The target is the putative ribosomal protein YlxQ from Spiroplasma: MLQQKGYSYLGLAKKAGKLVTGALLLTAIKQQKIFLVLNSIDGGATQAKKYEQKCFYYHIPYFKCLEPTLTQQALGTDNVKTLGISDRHLAQSLLTLLTNQEE

The starting binder is a nanobody, numbered sequentially along its chain: QVQLVESGGGLVQAGGSLRLSCAASGFTGTIRIQGWYRQAPGKQRELVAAIYSDGSIYYADFVKGRFTISRGNAKNTVYLQMNSLSVEDTAVYYCATFISQGRGQLSRSYWGQGTQVTVSS

Computed backbone of the complex, before any changes:
Amino acid sequence: MLQQKGYSYLGLAKKAGKLVTGALLLTAIKQQKIFLVLNSIDGGATQAKKYEQKCFYYHIPYFKCLEPTLTQQALGTDNVKTLGISDRHLAQSLLTLLTNQEE
Amino acid sequence: QVQLVESGGGLVQAGGSLRLSCAASGFTGTIRIQGWYRQAPGKQRELVAAIYSDGSIYYADFVKGRFTISRGNAKNTVYLQMNSLSVEDTAVYYCATFISQGRGQLSRSYWGQGTQVTVSS
């Protein structure tokens, strides 16, 4: 699961216009504008399969790690299941947090 | 911790064959995607072949029927049989695997260290 500091980075990404969600995400992935994809821990199998395959094809790091309540608090919206980070530096900061958590 | 170990690379003459192997270990959960990337000097890494969880297989257009991806009976090993090799196939070949974990755990891709394939004319 993503730690609290990671949700602060998601808030920053949203404020900076570097967080892509919804119908635009798949297009942005295909356009190679996305450097990290995060999915909710309660996301459905069909949606997860779709993004797993696309991220695998486009060599994009993908993590199923978002807690729905904390995500809603960080972004100020509900129903965000999958999001992409379109800024390399923010994506790298989140990636570093996630890989350090695996220990 | 997850480890991917590649083997089978080396030096081969044009027209020759190599068989790459990749073994995954140190994981819990389910392997959902297994595949091979390559990166030639000065080029971006590109997907060569993949086996998806529904059994479907992808090959890049440049493969042109020369390579065959397959997996071992235990499903923790993936192979790439490369035939009719040409100089343009010279690259570092990377095994990649996507592993799905249970709720609250990270589901993600993992990468091997790469194995060098060099095709001489």

All structures and effects on binding are computed predictions, untested by experiment.

## Trial 1: Gly35→Leu

Gly35, in the binder's CDR1, grazes Phe56 on a target helix. With leucine here, predicted affinity is far lower than for the starting design, our initial reference. The model cannot place the variant reliably; a plausible reason is that there is little room for a side chain.

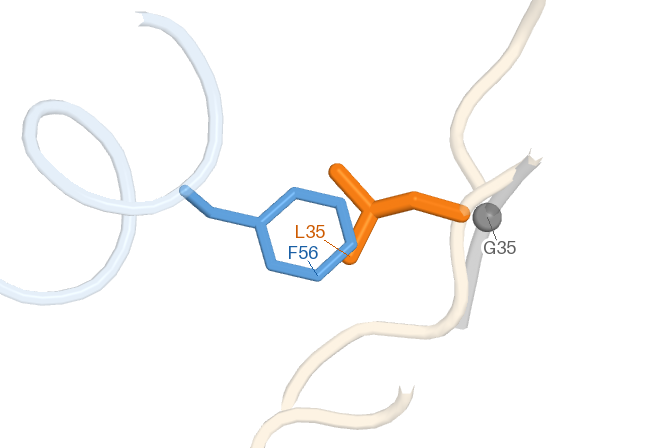
Gly35→Leu overlaid on the reference pose, with the old residue gray, the new one orange and target Phe56 blue. Each close-up shows one of several predicted models, with close polar atoms joined by dashes; the description keeps to bonds found in a majority of the models.

## Trial 2: Arg32→His

Arg32 in CDR1 lies against target Glu52 and forms a salt bridge with it. Histidine leaves predicted affinity about the same, so the reference stands. The bridge disappears and the pose shifts, losing some contacts while binder Phe98 gains target Cys55 and Phe56. These changes may offset each other.

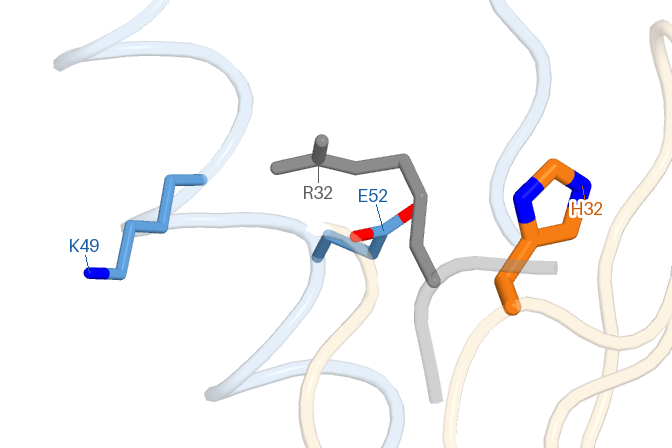
Arg32→His with target Lys49 and Glu52.

## Trial 3: Arg108→Asp

Arg108 in CDR3 rests against target Phe63 and pairs with the charge of Glu102. By the model, the aspartate variant is less likely to bind. Its placement is uncertain, but an acid near Glu102 could turn attraction into repulsion.

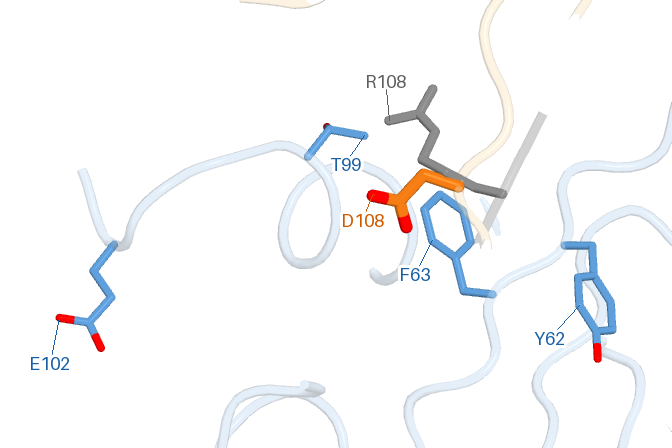
Arg108→Asp with target Phe63, Thr99 and Glu102.

## Trial 4: Ser109→Tyr

Ser109 in CDR3 only brushes target Phe56 and Tyr62. Predicted affinity holds steady with tyrosine, which is not kept. The ring meets target Cys55, Phe56 and Tyr62, and the residue hydrogen-bonds to the backbone of Glu52 and Phe56. Why these extra contacts bring no benefit is unclear.

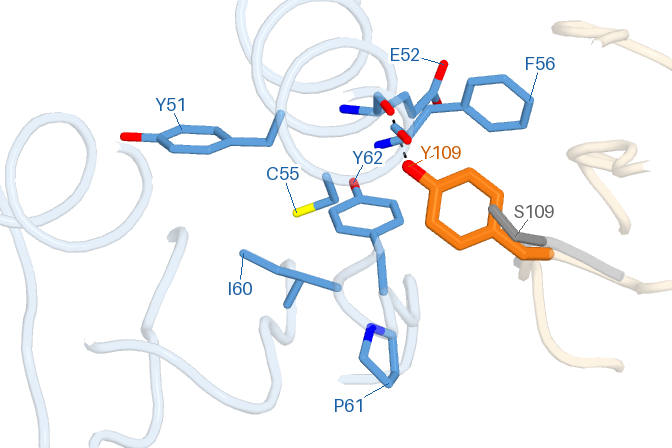
Ser109→Tyr with target Glu52, Cys55, Phe56 and Tyr62.

## Trial 5: Gly35→Asp, Phe98→His, Tyr110→Asn

In CDR3, Phe98 presses against target Glu52 and Tyr62, and Tyr110 skims Glu102; CDR1's Gly35 borders target Phe56. Together the mutations make binding far less likely in the model. No dependable pose emerges. Burying a charge or losing hydrophobic packing could be responsible, but the effects cannot be separated.

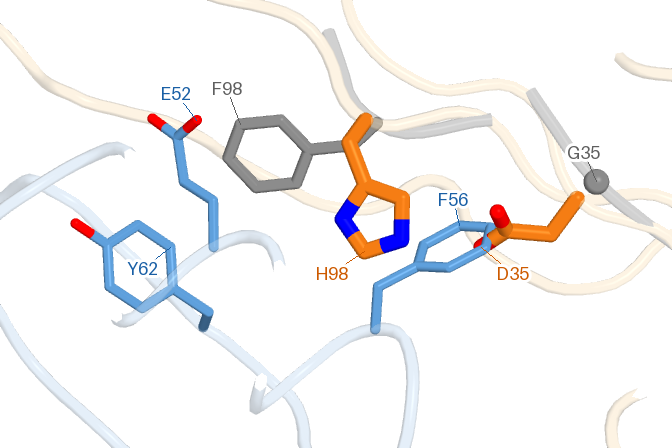
Phe98→His and Gly35→Asp overlaid on the reference pose, with target Glu52, Phe56 and Tyr62.

## Trial 6: Tyr52→Asn

The binder's Tyr52, in CDR2, leans on target Gln53. The asparagine variant is modelled as about equally likely to bind and is set aside. It adds a hydrogen bond to Gln53, but the pose shifts and trades contacts elsewhere, perhaps cancelling any gain.

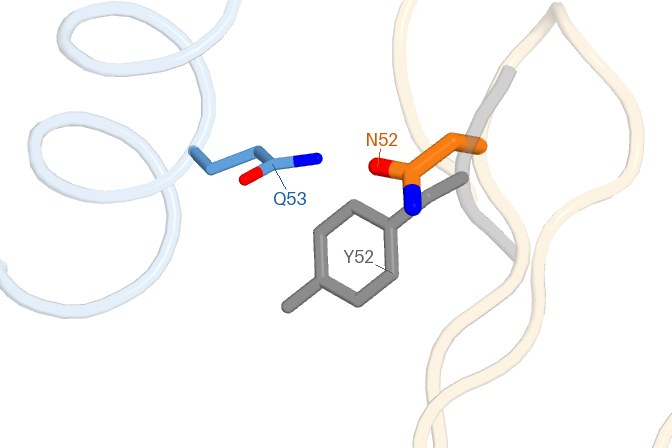
Tyr52→Asn with target Gln53.

## Trial 7: Phe98→Lys

Phe98, the ring against target Glu52 and Tyr62, now changes alone. Predicted affinity is much lower, and the model finds no convincing arrangement. Although lysine could in principle pair with Glu52, this site seems to prefer a broad hydrophobic surface.

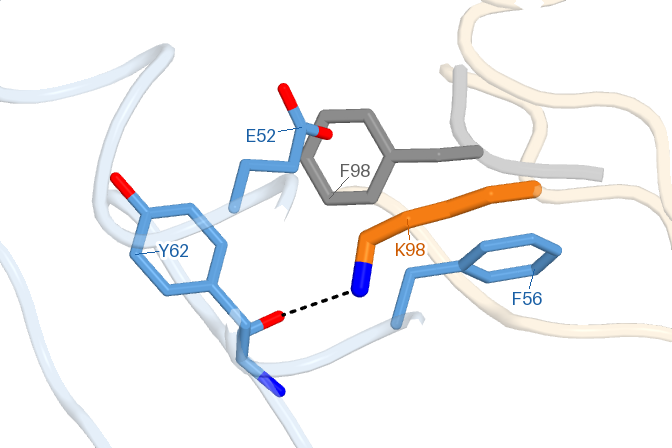
Phe98→Lys with target Glu52, Phe56 and Tyr62.

## Trial 8: Gln105→His

Gln105 in CDR3 makes only glancing contact with target Lys64. Histidine gives higher predicted affinity, and this variant becomes the reference. His105 hydrogen-bonds to target Glu102 through its own backbone, suggesting that the ring helps by changing how the loop sits. Nearby, binder Arg108 now bonds to target Thr99, and Ser109 meets target His59.

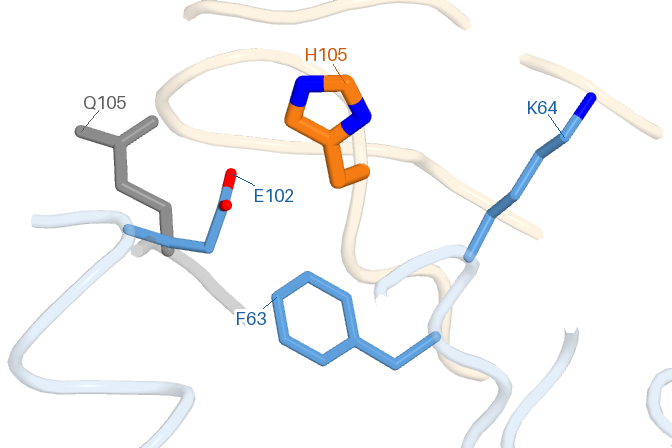
Gln105→His with target Phe63, Lys64 and Glu102, the old binder overlaid on the new pose.

## Trial 9: Gly35→Phe, Thr97→Ala, Ser109→Arg

Gly35 and CDR3's Thr97 lightly touch target Phe56, while Ser109 sits against target His59. The model rates this variant far less likely to bind than the His105 reference and gives no trustworthy pose. Crowding at position 35 would fit trial 1, though the other mutations may contribute.

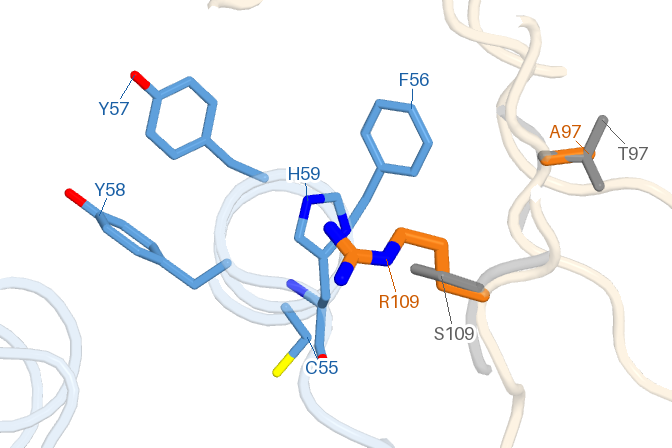
Ser109→Arg and Thr97→Ala overlaid on the reference pose, with target Phe56 and His59.

## Trial 10: Thr97→Trp, Phe98→Val, Ser109→Thr

In the reference, Phe98 nestles among target Glu52, Cys55, Phe56 and Tyr62; Thr97 borders target Phe56, and Ser109 contacts His59. Predicted affinity falls sharply with these mutations. Without a reliable structure the cause is open, but losing the Phe98 ring is a reasonable suspect after trial 7.

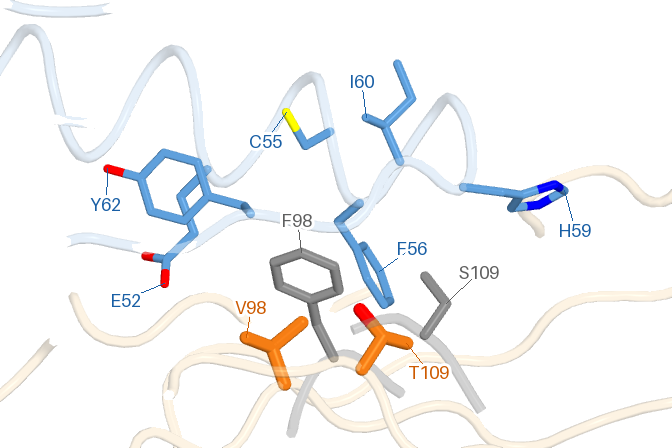
Phe98→Val and Ser109→Thr with target Glu52, Phe56, His59 and Tyr62.

## Trial 11: Tyr52→Ser

Tyr52 still rests on target Gln53. Serine makes little difference to predicted affinity, and tyrosine stays. The smaller residue hardly reaches Gln53, while target Lys49 exchanges packing with binder Asp54 for a hydrogen bond from binder Ser56. Alongside trial 6, this suggests the ring is dispensable.

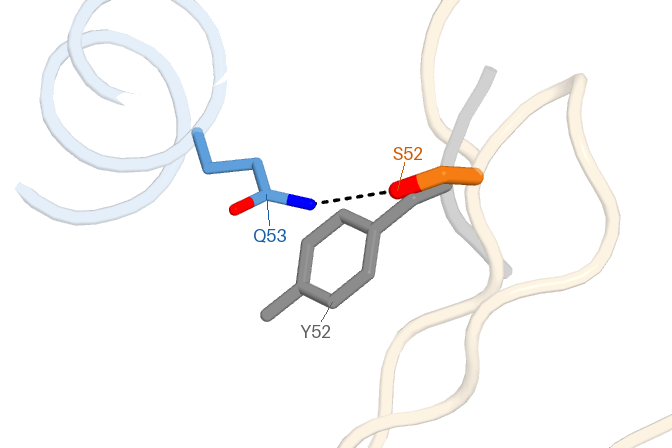
Tyr52→Ser with target Gln53.

## Trial 12: Ile33→Lys, Ala96→Trp, Arg108→Lys

Ile33 in CDR1 and Ala96 in CDR3 both contact target Phe56. Ile33 also meets target Glu52, and Arg108 hydrogen-bonds to Thr99. Binding is far less likely with this trio, by the model, and the pose is unresolved. Added charge and bulk around Phe56 may disrupt its packing, though no mutation is tested alone.

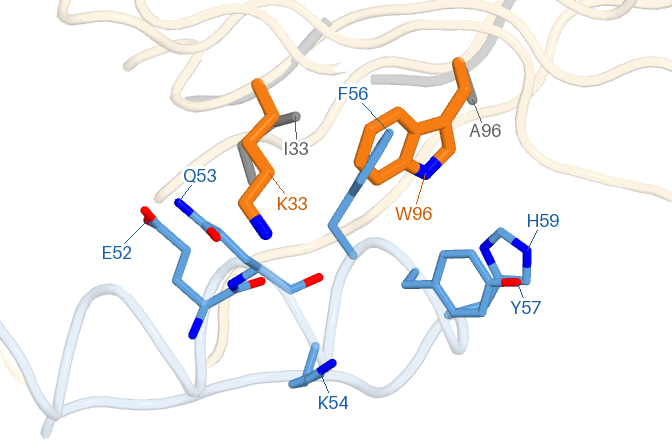
Ile33→Lys and Ala96→Trp overlaid on the reference pose, with target Glu52, Gln53 and Phe56.

## Trial 13: Thr97→Ile, Arg103→Tyr, Ser109→Glu

Within CDR3, Thr97 grazes target Phe56, Arg103 skims target Gln101 and Glu102, and Ser109 lies against target His59. The combination has much lower predicted affinity. Ile97 remains marginal, Tyr103 reaches target Ile41, Glu109 abuts Phe56, and binder Arg32 loses its packing against Glu52. A carboxylate beside a hydrophobic ring may be costly, but the blame could be shared.

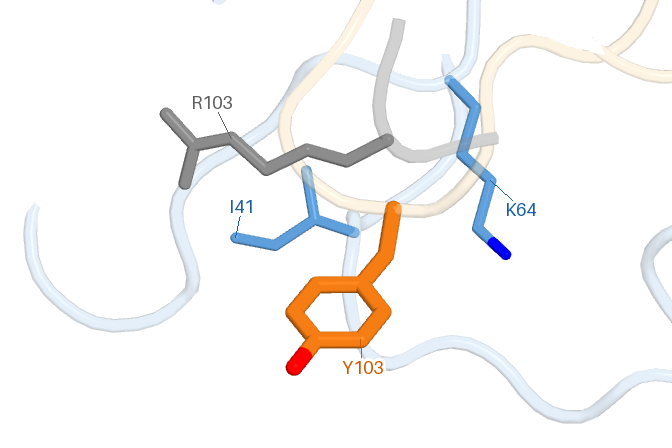
Arg103→Tyr with target Ile41 and Lys64, the old binder overlaid on the new pose.

## Trial 14: Gln101→Gly, Arg108→Leu, Ser109→Asn

The binder's Gln101, also in CDR3, just reaches target Glu102, while Arg108 bonds to target Thr99 and Ser109 touches His59. Predicted affinity is far higher, and all three mutations join His105 in the reference.

The Gly101 backbone hydrogen-bonds to Glu102, Leu108 settles against target Pro61, and Asn109 bonds to His59 and the Phe56 backbone. His105 also gains contacts with target Met1 and Cys65. Glycine's flexibility, leucine's hydrophobic surface and asparagine's neutral amide may together seat the loop better, but none can be credited individually.

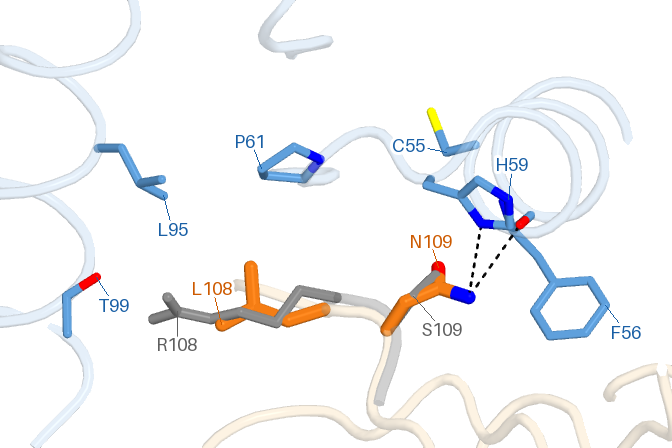
Ser109→Asn and Arg108→Leu with target Phe56, His59, Pro61 and Thr99.

## Trial 15: Gly102→Arg

Gly102 in CDR3 has only slight contact with target Glu102. With arginine the design is more likely to bind, by the model, and becomes the reference. Arg102 lies along target Glu103 and hydrogen-bonds to its backbone, although Asn109 loses its bond to His59. Positive charge may suit the target's acidic end, even without a modelled salt bridge.

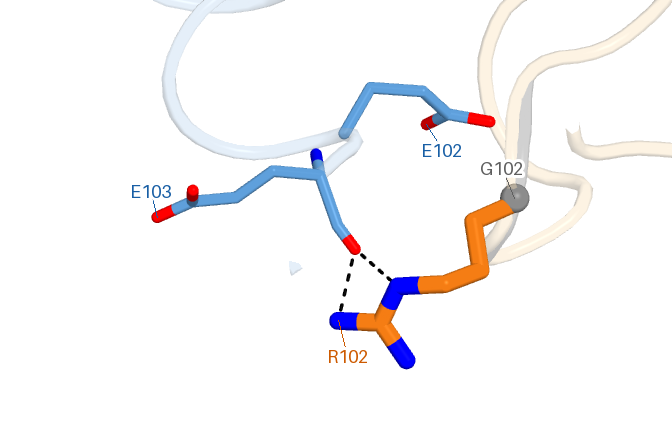
Gly102→Arg with target Glu102 and Glu103.

## Trial 16: Gly104→Asn

Gly104 in CDR3 hydrogen-bonds through its backbone to target Glu102. Asparagine brings far lower predicted affinity and is discarded. It retains that bond and adds one to the backbone of target Leu98, but neighbouring bonds rearrange, with binder Gly101 losing its link to Glu102. Glycine may permit a loop shape that asparagine strains; the contacts alone do not explain so large a drop.

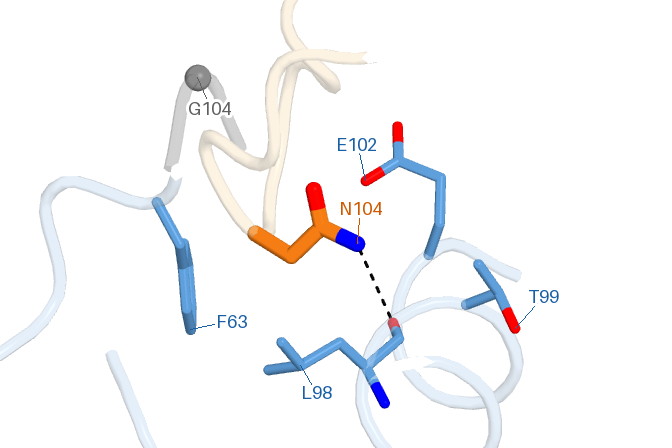
Gly104→Asn with target Leu98 and Glu102, the old binder overlaid on the new pose.

## What the predictions favor

The best design comes from trial 15 and carries Gln101→Gly, Gly102→Arg, Gln105→His, Arg108→Leu and Ser109→Asn. Its predicted affinity is far higher than the starting design's, and its interface is modelled with confidence.

Its sequence is: QVQLVESGGGLVQAGGSLRLSCAASGFTGTIRIQGWYRQAPGKQRELVAAIYSDGSIYYADFVKGRFTISRGNAKNTVYLQMNSLSVEDTAVYYCATFISGRRGHLSLNYWGQGTQVTVSS

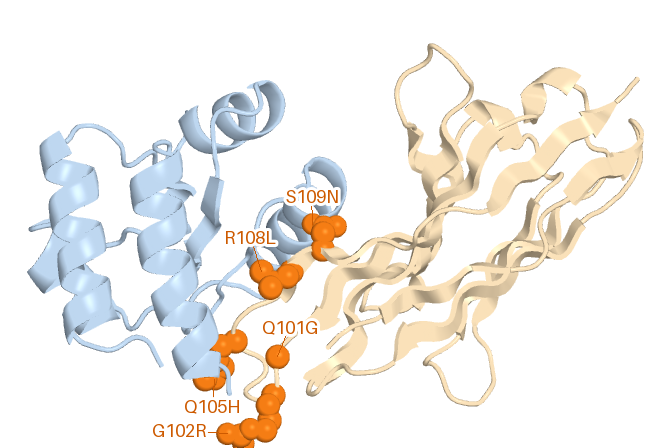
The final complex, with the target pale blue, the binder pale orange and mutated side chains as orange spheres.

Around target Phe56, the predictions favor a snug, largely hydrophobic surface made by binder Ile33, Tyr37, Ala96 and Phe98, with glycine at 35. Binder position 52 tolerates smaller polar residues, and position 32 can do without its salt bridge.

The gains come from CDR3. The model favors histidine at 105, arginine at 102 beside the acidic tail, and the combination of Gly101, hydrophobic Leu108 and neutral, polar Asn109. This loop offers backbone hydrogen bonds to target Glu102, while Leu106 covers target Phe63, Leu95 and Leu98.

The predictions argue against bulk at binder position 35, lysine in place of Phe98, an acid at 108 and asparagine in place of Gly104. Extra contacts alone do not guarantee higher predicted affinity.